# An antibody Fv against Alvin_2866, substitution by substitution

Our target is Alvin_2866, a bacterial protein of the UPF0250 family. The site combines exposed strands, a helix and neighboring loops.

The target sequence: MSDQTETLMTFPCRFAVKAMGPAGRGLEAVVVEIVSRHAEGVDETAISVRESRGGKWIAVTLTFEAHSKPQLDAIYQELSAHELVAWAL

The starting Fv: VH: QVQLQQPGSELVRPGASVKLSCKASGYTLTGKEIHWVKQRPGQGLEWIGNIFSSDGETNYNEKFKRKATLTVDTSSNTAYMELSSLTSEDSAVYFCTVRSLEYWGQGTSVTVSS VL: DVVMTQTPLSLPVSLGDQASISCRSSQSLVDSDGSNRLHWYLQKPGQSPKLLIYKVSIRASGVPDRFSGSGSGTDFTLKISRVEAEDLGVYFCSQDLTDPITFGGGTKLEIK

In silico complex, binder last:
């Protein structure tokens, strides 16, 4: 029904994935690699990195074009399984 | 399937301590952030804190800073929370949770009784 | 601490009705990336909370499409388009933008 479609997430959309993990261990590359396995045309320059906890940890954000809910689920499943990812959301 | 196994209940005396366990299966705690949450009967949820298993670093809610101690044993894939100097205010269900609070244990009901 | 205020506290419904739950935060939940760090949980009697919706509007895996979320900044809404018996329980909103993580006081969805 039309009311249900008005409350659903509309794809494609710009979506930001954030992952946190240890600094200096290549988390940035891990996030790009995982997202790129599920999304086309990922722009590595759409990444941002913020330090936390005195520089021991980083939060990596990658903005990309998301095309479906299953795509997002697959990305988060891979991120959450990766040993360098303390959390992702 | 991710499962977090917690003992169902603990009966403890005022002034004592209790150490609650949270054993993960289908999910490796190494490198992960583990959270603990308190719920008193019929009440809302209170975040206690978290621990990063990679270095053991903890962040506590100020309310629980002198009450709770979080540890993790990655070799047994088990997280722990010790509650000290127990009072009736500590009687509650305590949950562990992982993956950005997506997966929760079933909770341990702690009853503090003289 | 960020205070999360839910209304109503109790929401009696008939099966098949639409339900709407409000959550308001004492501070903006907008993160540096423009997303809002507001999440919804359902807790059924005797069970742990279960994630329904994260970052306002994205359903967790396995959550049916009758659940939807909206809002931004400090004002957020969870809607259930056609309430089913399995939807009954207590709904909590939460924020994880700022430590400590905080939760709303809960909204009990029950049969009238």
């Amino acid at each position: 029904m039309s009311d249900q479609t008005e409350t659903l997430m509309t794809f494609p959309c710009r979506f930001a994935v954030k992952a946190m993990g240890p600094a200096g261990r290549g988390l940035e590359a891990v996030v790009v690699e995982i997202v790129s396995r599920h999304a086309e045309g990922v722009d590595e320059t759409a990444i941002s990195v913020r330090e936390s906890r005195g520089g021991k940890w980083i939060a990596v954000t990658l903005t990309f074009e998301a095309h479906s809910k299953p795509q997002l689920d697959a990305i988060y499943q891979e991120l959450s399984a990766h040993e360098l990812v303390a959390w992702a959301l | 399937q991710v499962q977090l196994q917690q003992p169902g209940s603990e009966l403890v005396r005022p002034g004592a301590s209790v150490k609650l366990s949270c054993k993960a299966s289908g999910y490796t705690l190494t490198g992960k952030e583990i959270h603990w949450v308190k719920q008193r009967p019929g009440q809302g949820l209170e975040w206690i804190g978290n621990i990063f298993s990679s270095d053991g670093e903890t962040n506590y809610n100020e309310k629980f800073k002198r009450k709770a101690t979080l540890t993790v044993d990655t070799s047994s894939n088990t997280a722990y929370m010790e509650l000290s100097s127990l009072t009736s205010e500590d009687s509650a269900v305590y949950f562990c949770t992982v993956r950005s609070l997506e997966y929760w244990g079933q909770g341990t009901s702690v009853t503090v009784s003289s | 601490d960020v205070v999360m205020t839910q209304t109503p506290l109790s929401l009696p419904v008939s099966l098949g009705d639409q339900a709407s739950i409000s959550c308001r935060s004492s501070q903006s939940l907008v993160d540096s990336d423009g997303s809002n760090r507001l999440h919804w949980y359902l807790q059924k009697p005797g069970q742990s909370p279960k994630l329904l919706i994260y970052k306002v509007s994205i359903r967790a895996s396995g959550v049916p499409d009758r659940f939807s979320g909206s809002g931004s900044g400090t004002d957020f809404t969870l809607k259930i388009s056609r309430v089913e018996a399995e939807d009954l329980g207590v709904y909590f909103c939460s924020q994880d933008l700022t430590d400590p993580i905080t939760f709303g006081g809960g909204t009990k969805l029950e049969i009238k």

The structures are models, so take every effect on binding as a prediction, never a measurement. Numbering runs sequentially along each chain, without an antibody scheme. Binder residues carry VH or VL, and all others are the target's.

At the start, VH lies along S80 to L89 and reaches K56 and W57, while VL meets F15, K18, K69, Y76 and L89. Each step is compared with the baseline, the best design so far.

## VL I58→W

We examine predicted binding for VL I58→W, and find a gain over the baseline. In CDR-L2, the isoleucine rests against M9, F15 and K69. Tryptophan keeps M9 and F15, gives up K69, and reaches F11, C13 and L72. The larger ring probably covers this hydrophobic patch more fully. We carry it forward.

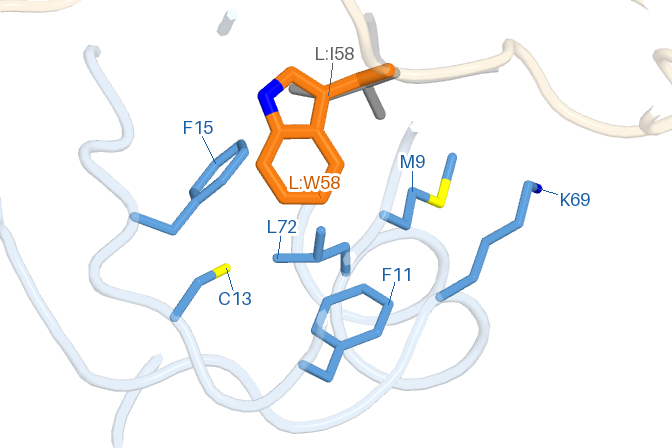
VL I58→W beside M9, F11, C13, F15, K69 and L72, with the old side chain gray, the new one orange and target residues blue. Throughout, dashed lines are the polar contacts of just the one model drawn; the text counts only contacts that most of the models share.

## VH F52→K + VH S54→I + VL D96→E

Predicted affinity for this trio is improved. In CDR-H2, VH K52 keeps the phenylalanine's contact with W57 but loses A86. VH I54 settles against P22 and W57, where serine made no lasting contact. VL E96, in CDR-L3, only grazes L89, as aspartate did, and now W87. VL H39 also gains contact with L89. The added nonpolar packing may help, but we cannot separate the substitutions. All three join the baseline.

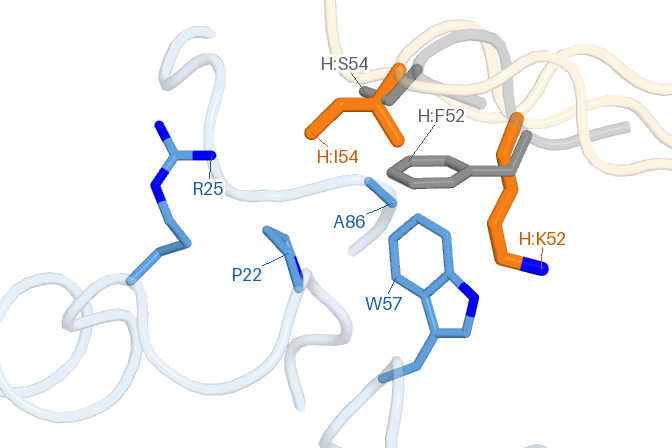
VH F52→K + VH S54→I with P22, R25, W57 and A86.

## VH R99→K

VH R99→K leaves the modeled binder about as sticky as before. This CDR-H3 arginine lies against S80 and hydrogen-bonds to it; lysine keeps only the packing. That bond therefore seems dispensable. The baseline retains arginine.

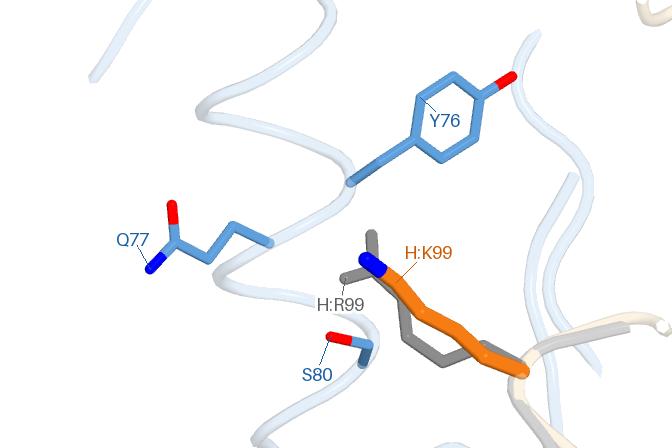
VH R99→K with Y76, Q77 and S80.

## VL W58→F + VL R59→E

Introducing this pair raises predicted affinity. Phenylalanine holds F11, C13, F15 and L72, and touches M9 where the baseline's tryptophan touches L8. VL E59 packs against M9 and K69, which arginine only brushed. VL Y54 gains F15, and the VL A60 backbone hydrogen-bonds to K69, though VH I54 loses P22.

An acid plausibly suits the neighborhood of K69 better than another positive charge, but no salt bridge appears, and neither substitution is isolated. We keep both.

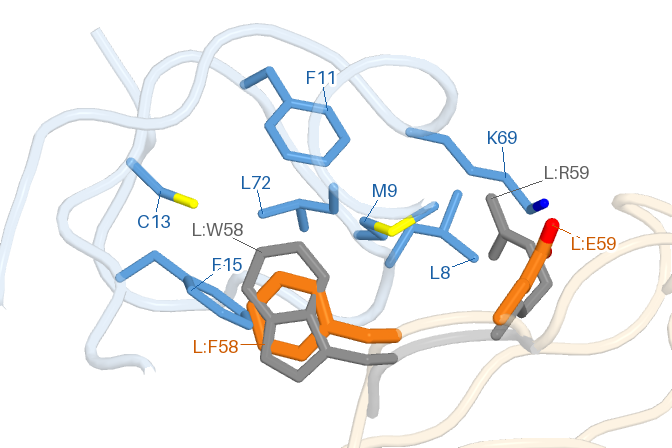
VL W58→F + VL R59→E with L8, M9, F11, C13, F15, K69 and L72.

## VH K32→H

For VH K32→H, the affinity prediction is sharply down. This CDR-H1 lysine hydrogen-bonds to the backbone of S80, H82 and V85, where the helix ends. With histidine, the model cannot place the binder reliably. A shorter, mostly neutral ring probably cannot replace an ammonium group among backbone carbonyls. Lysine stays.

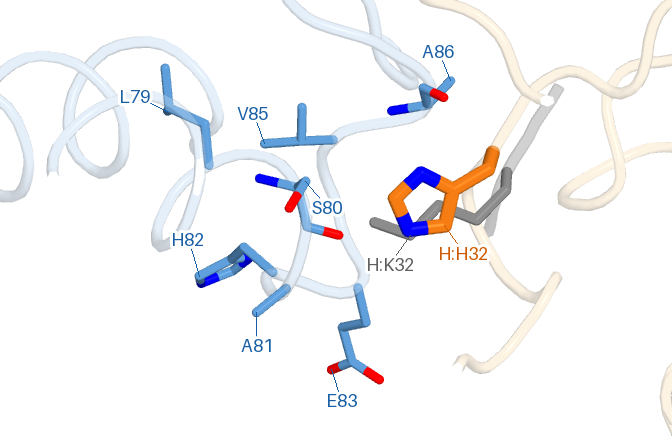
VH K32→H laid onto the baseline pose, with L79 through E83, V85 and A86.

## VH S100→K + VL S32→H + VL S61→I

With these in place, the target is predicted to be engaged far worse. VH S100 hydrogen-bonds to the A88 backbone and touches L89; lysine instead lies against W87. VL H32 skims K18, R50 and T61, where serine skimmed R50, and VL I61 loses serine's faint contact with K69 and D73.

The binder shifts, breaking the VH E57 salt bridge to K56 and pulling VL Y54 and VL K55 off F15. Lysine may be too bulky for the serine's place. We keep none of them.

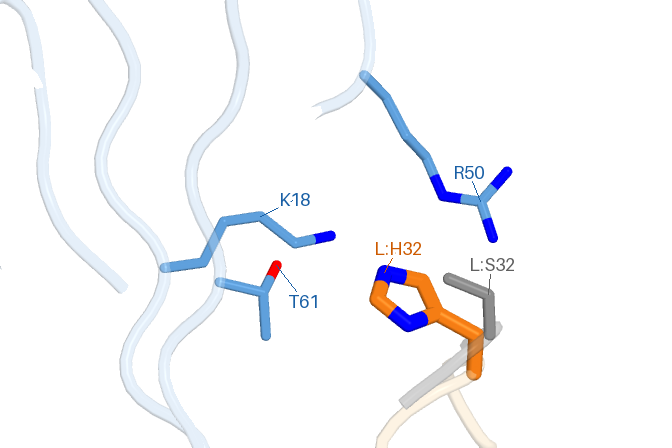
VL S32→H with K18, R50 and T61.

## VH G31→N + VL D31→G + VL Y54→D

Here the predicted result is a large loss, and no dependable pose emerges. In the baseline, VH G31 grazes E83, V85 and A86, VL D31 forms a salt bridge with K18, and the framework residue VL Y54 packs against F15, Y76 and L89. Removing the bridge and putting a charge on that nonpolar surface could each be costly. The baseline stands.

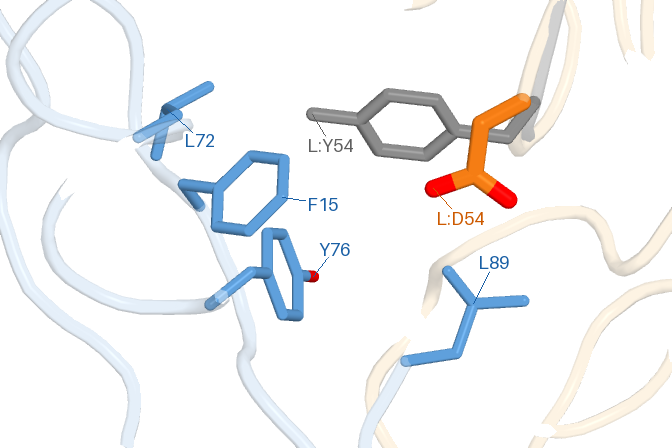
VL Y54→D laid onto the baseline pose, with F15, L72, Y76 and L89.

## VH G31→V + VH R99→F

Predicted affinity for this pair is badly compromised, and the binder's placement is uncertain. Valine adds branching where glycine skirts the target, and phenylalanine puts a rigid ring where arginine lies against S80. Either could crowd the interface, so we can blame neither alone. Both are dropped.

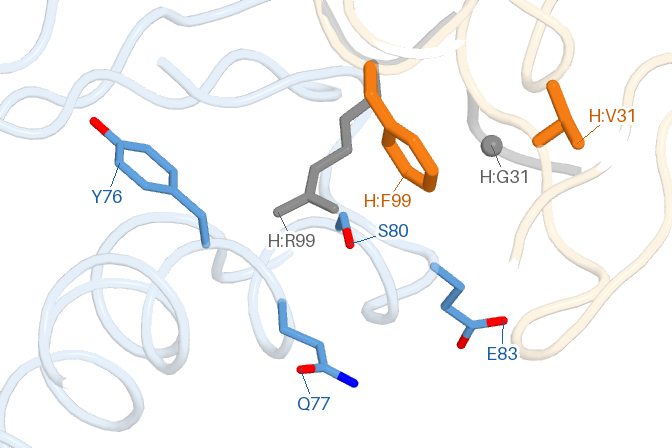
VH G31→V + VH R99→F laid onto the baseline pose, with Y76, Q77, S80 and E83.

## VH K52→E + VL Y54→R

These substitutions make the modeled binder far less sticky, with no convincing pose. Glutamate replaces the lysine lying on W57, close in sequence to the acidic VH D55 and VH E57. Arginine brings charge to the tyrosine's contact with F15, Y76 and L89. Repulsion within the loop or lost aromatic packing might be responsible. We leave the baseline alone.

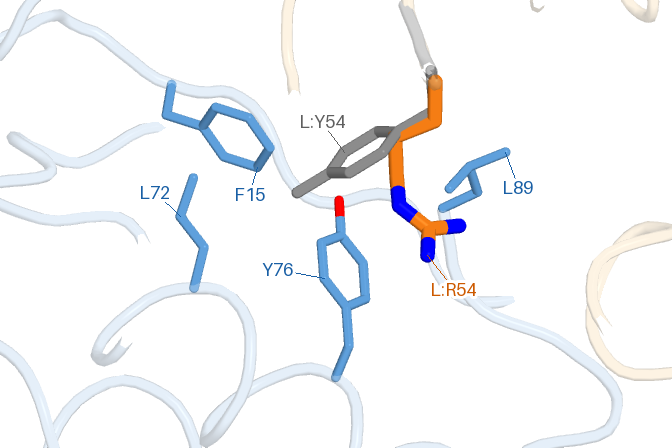
VL Y54→R laid onto the baseline pose, with F15, L72, Y76 and L89.

## VH G31→N + VH S100→G + VL S32→H

Introducing these three lowers predicted affinity. VH N31 remains peripheral, brushing W57, E83 and A86. VH G100 loses serine's hold on A88 and L89 and merely grazes W87. VL H32 now packs and hydrogen-bonds with R50, and VL E96 packs on W87, but the VH E57 bridge to K56 disappears.

The gains apparently fail to cover the losses, so we discard the set. Both replacements of VH S100 lose the A88 bond, although both come with VL S32→H.

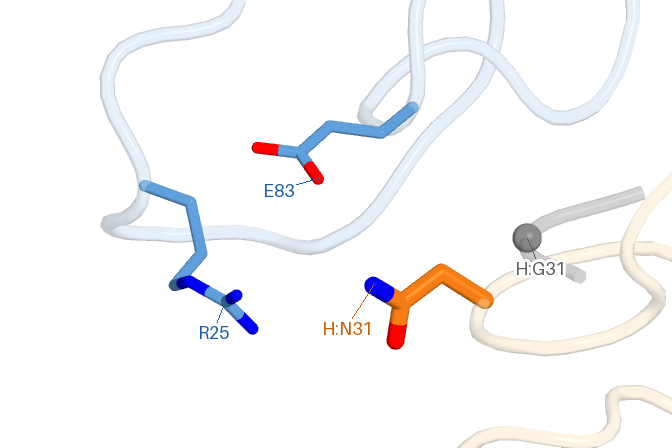
VH G31→N with R25 and E83.

## VH D55→L + VL Y54→F

The affinity forecast for this pair falls steeply, and the model settles on no trustworthy arrangement. Leucine cannot form the VH D55 salt bridge with K56. Phenylalanine preserves the ring that meets F15, Y76 and L89, removing only its hydroxyl. The lost bridge is the readier explanation, but the hydroxyl may matter too. Neither is kept.

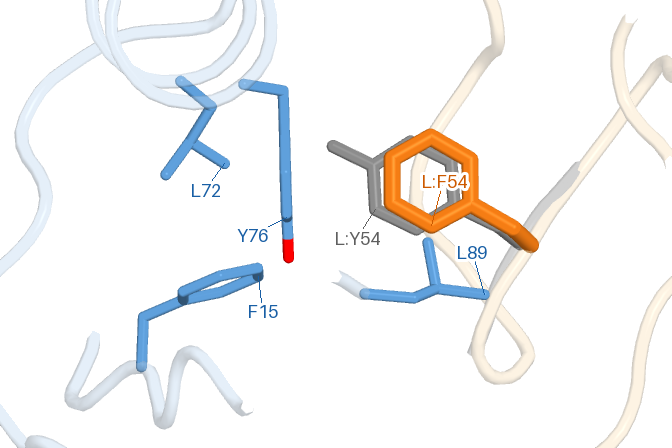
VL Y54→F laid onto the baseline pose, with F15, L72, Y76 and L89.

## VL R37→M + VL Y54→I + VL E59→D

With this set in place, modeled engagement is far worse, and the pose is unresolved. Methionine removes a positive charge near K18, which on its own might seem helpful. But isoleucine lacks tyrosine's flat ring for F15, Y76 and L89, and aspartate shortens the reach toward M9 and K69. Any benefit could be masked. The baseline holds.

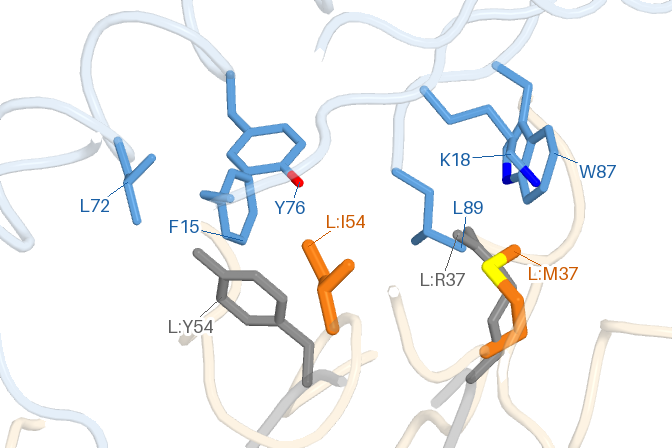
VL R37→M + VL Y54→I with F15, K18, L72, Y76, W87 and L89.

## VH K32→S + VH I54→S + VL E59→R

Predicted binding shows a heavy loss, with no reliable docking. Two substitutions restore starting residues, undoing the side chains that meet W57, M9 and K69. VH S32 is probably too short to reach the backbone of S80, H82 and V85. That fits the histidine result, though the reversions may contribute. We retain none.

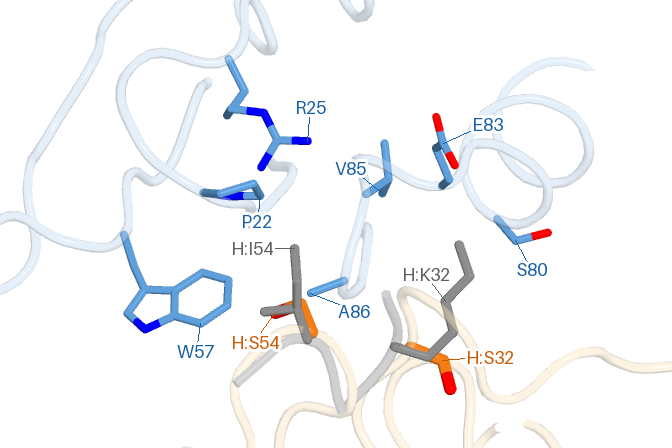
VH K32→S + VH I54→S laid onto the baseline pose, with P22, R25, W57, S80, E83, V85 and A86.

## VH E57→D + VL Y54→G + VL S61→W

Expected affinity is severely reduced, and we have no firm pose to inspect. Aspartate shortens the side chain that bridges to K56 and hydrogen-bonds to W57. Glycine strips away the ring against F15, Y76 and L89, while tryptophan adds bulk beside K69 and D73. Any of these could contribute, and all are set aside.

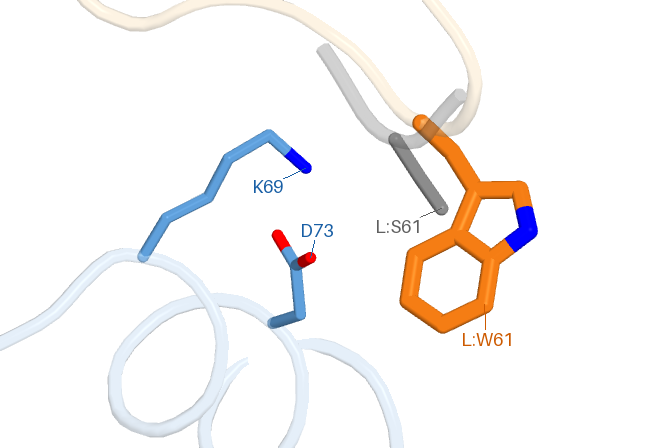
VL S61→W laid onto the baseline pose, with K69 and D73.

## VH D55→S + VH R99→Y + VL F58→P

This combination renders the binder much less sticky in the model, its position undetermined. Serine gives up the charge paired with K56, and tyrosine places a ring by S80. Proline removes the aromatic cover on the F11 and F15 patch and may distort CDR-L2. Their shares are unknown, and the baseline remains.

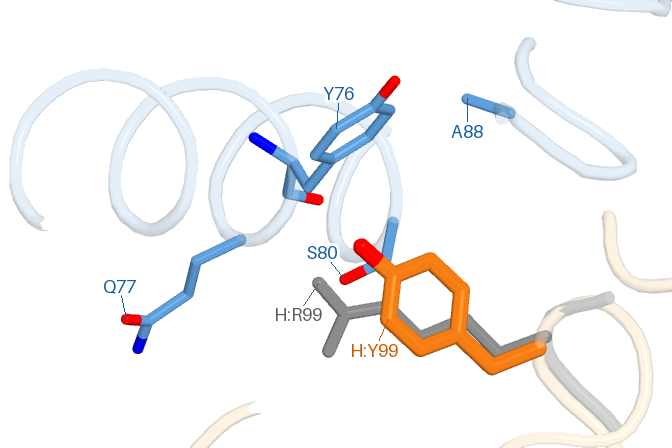
VH R99→Y laid onto the baseline pose, with Y76, Q77, S80 and A88.

## What the target wants

The best design comes from step four and carries VH F52→K + VH S54→I + VL I58→F + VL R59→E + VL D96→E. It is predicted to bind far better than the start, with a confidently modeled interface.

Its sequence: VH: QVQLQQPGSELVRPGASVKLSCKASGYTLTGKEIHWVKQRPGQGLEWIGNIKSIDGETNYNEKFKRKATLTVDTSSNTAYMELSSLTSEDSAVYFCTVRSLEYWGQGTSVTVSS VL: DVVMTQTPLSLPVSLGDQASISCRSSQSLVDSDGSNRLHWYLQKPGQSPKLLIYKVSFEASGVPDRFSGSGSGTDFTLKISRVEAEDLGVYFCSQELTDPITFGGGTKLEIK

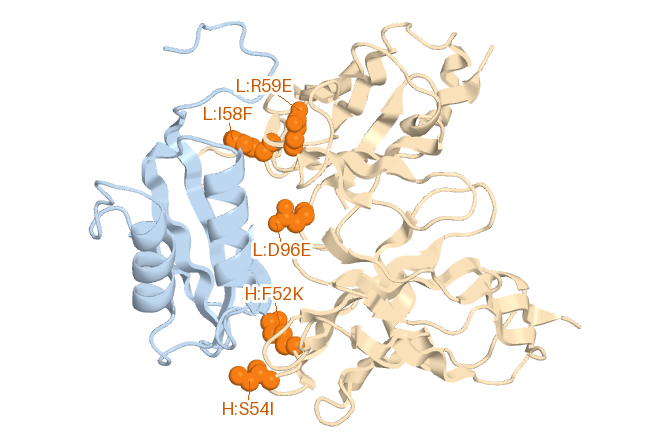
The final complex, with the target pale blue, the binder pale orange and side chains that differ from the start as orange spheres.

The predictions favor an aromatic residue at VL 58, covering M9, F11, C13, F15 and L72, and lysine at VH 32, meeting the backbone at the helix end. Single substitutions support both. VH 99 accepts arginine or lysine against S80.

From combined substitutions, they more tentatively favor tyrosine at VL 54, serine at VH 100 for A88, lysine at VH 52 and isoleucine at VH 54 against W57, and glutamate at VL 59 beside K69. They also favor keeping the acids at VH 55 and VH 57 for K56, and at VL 31 for K18. VH E33 and VL K55 hydrogen-bond to the target's strands, but remain untested.

Above all, the predictions argue against replacing VH K32. With less certainty, they warn against replacing VL Y54 or VH S100, putting rings at VH 99, or removing the salt bridges to the target's lysines.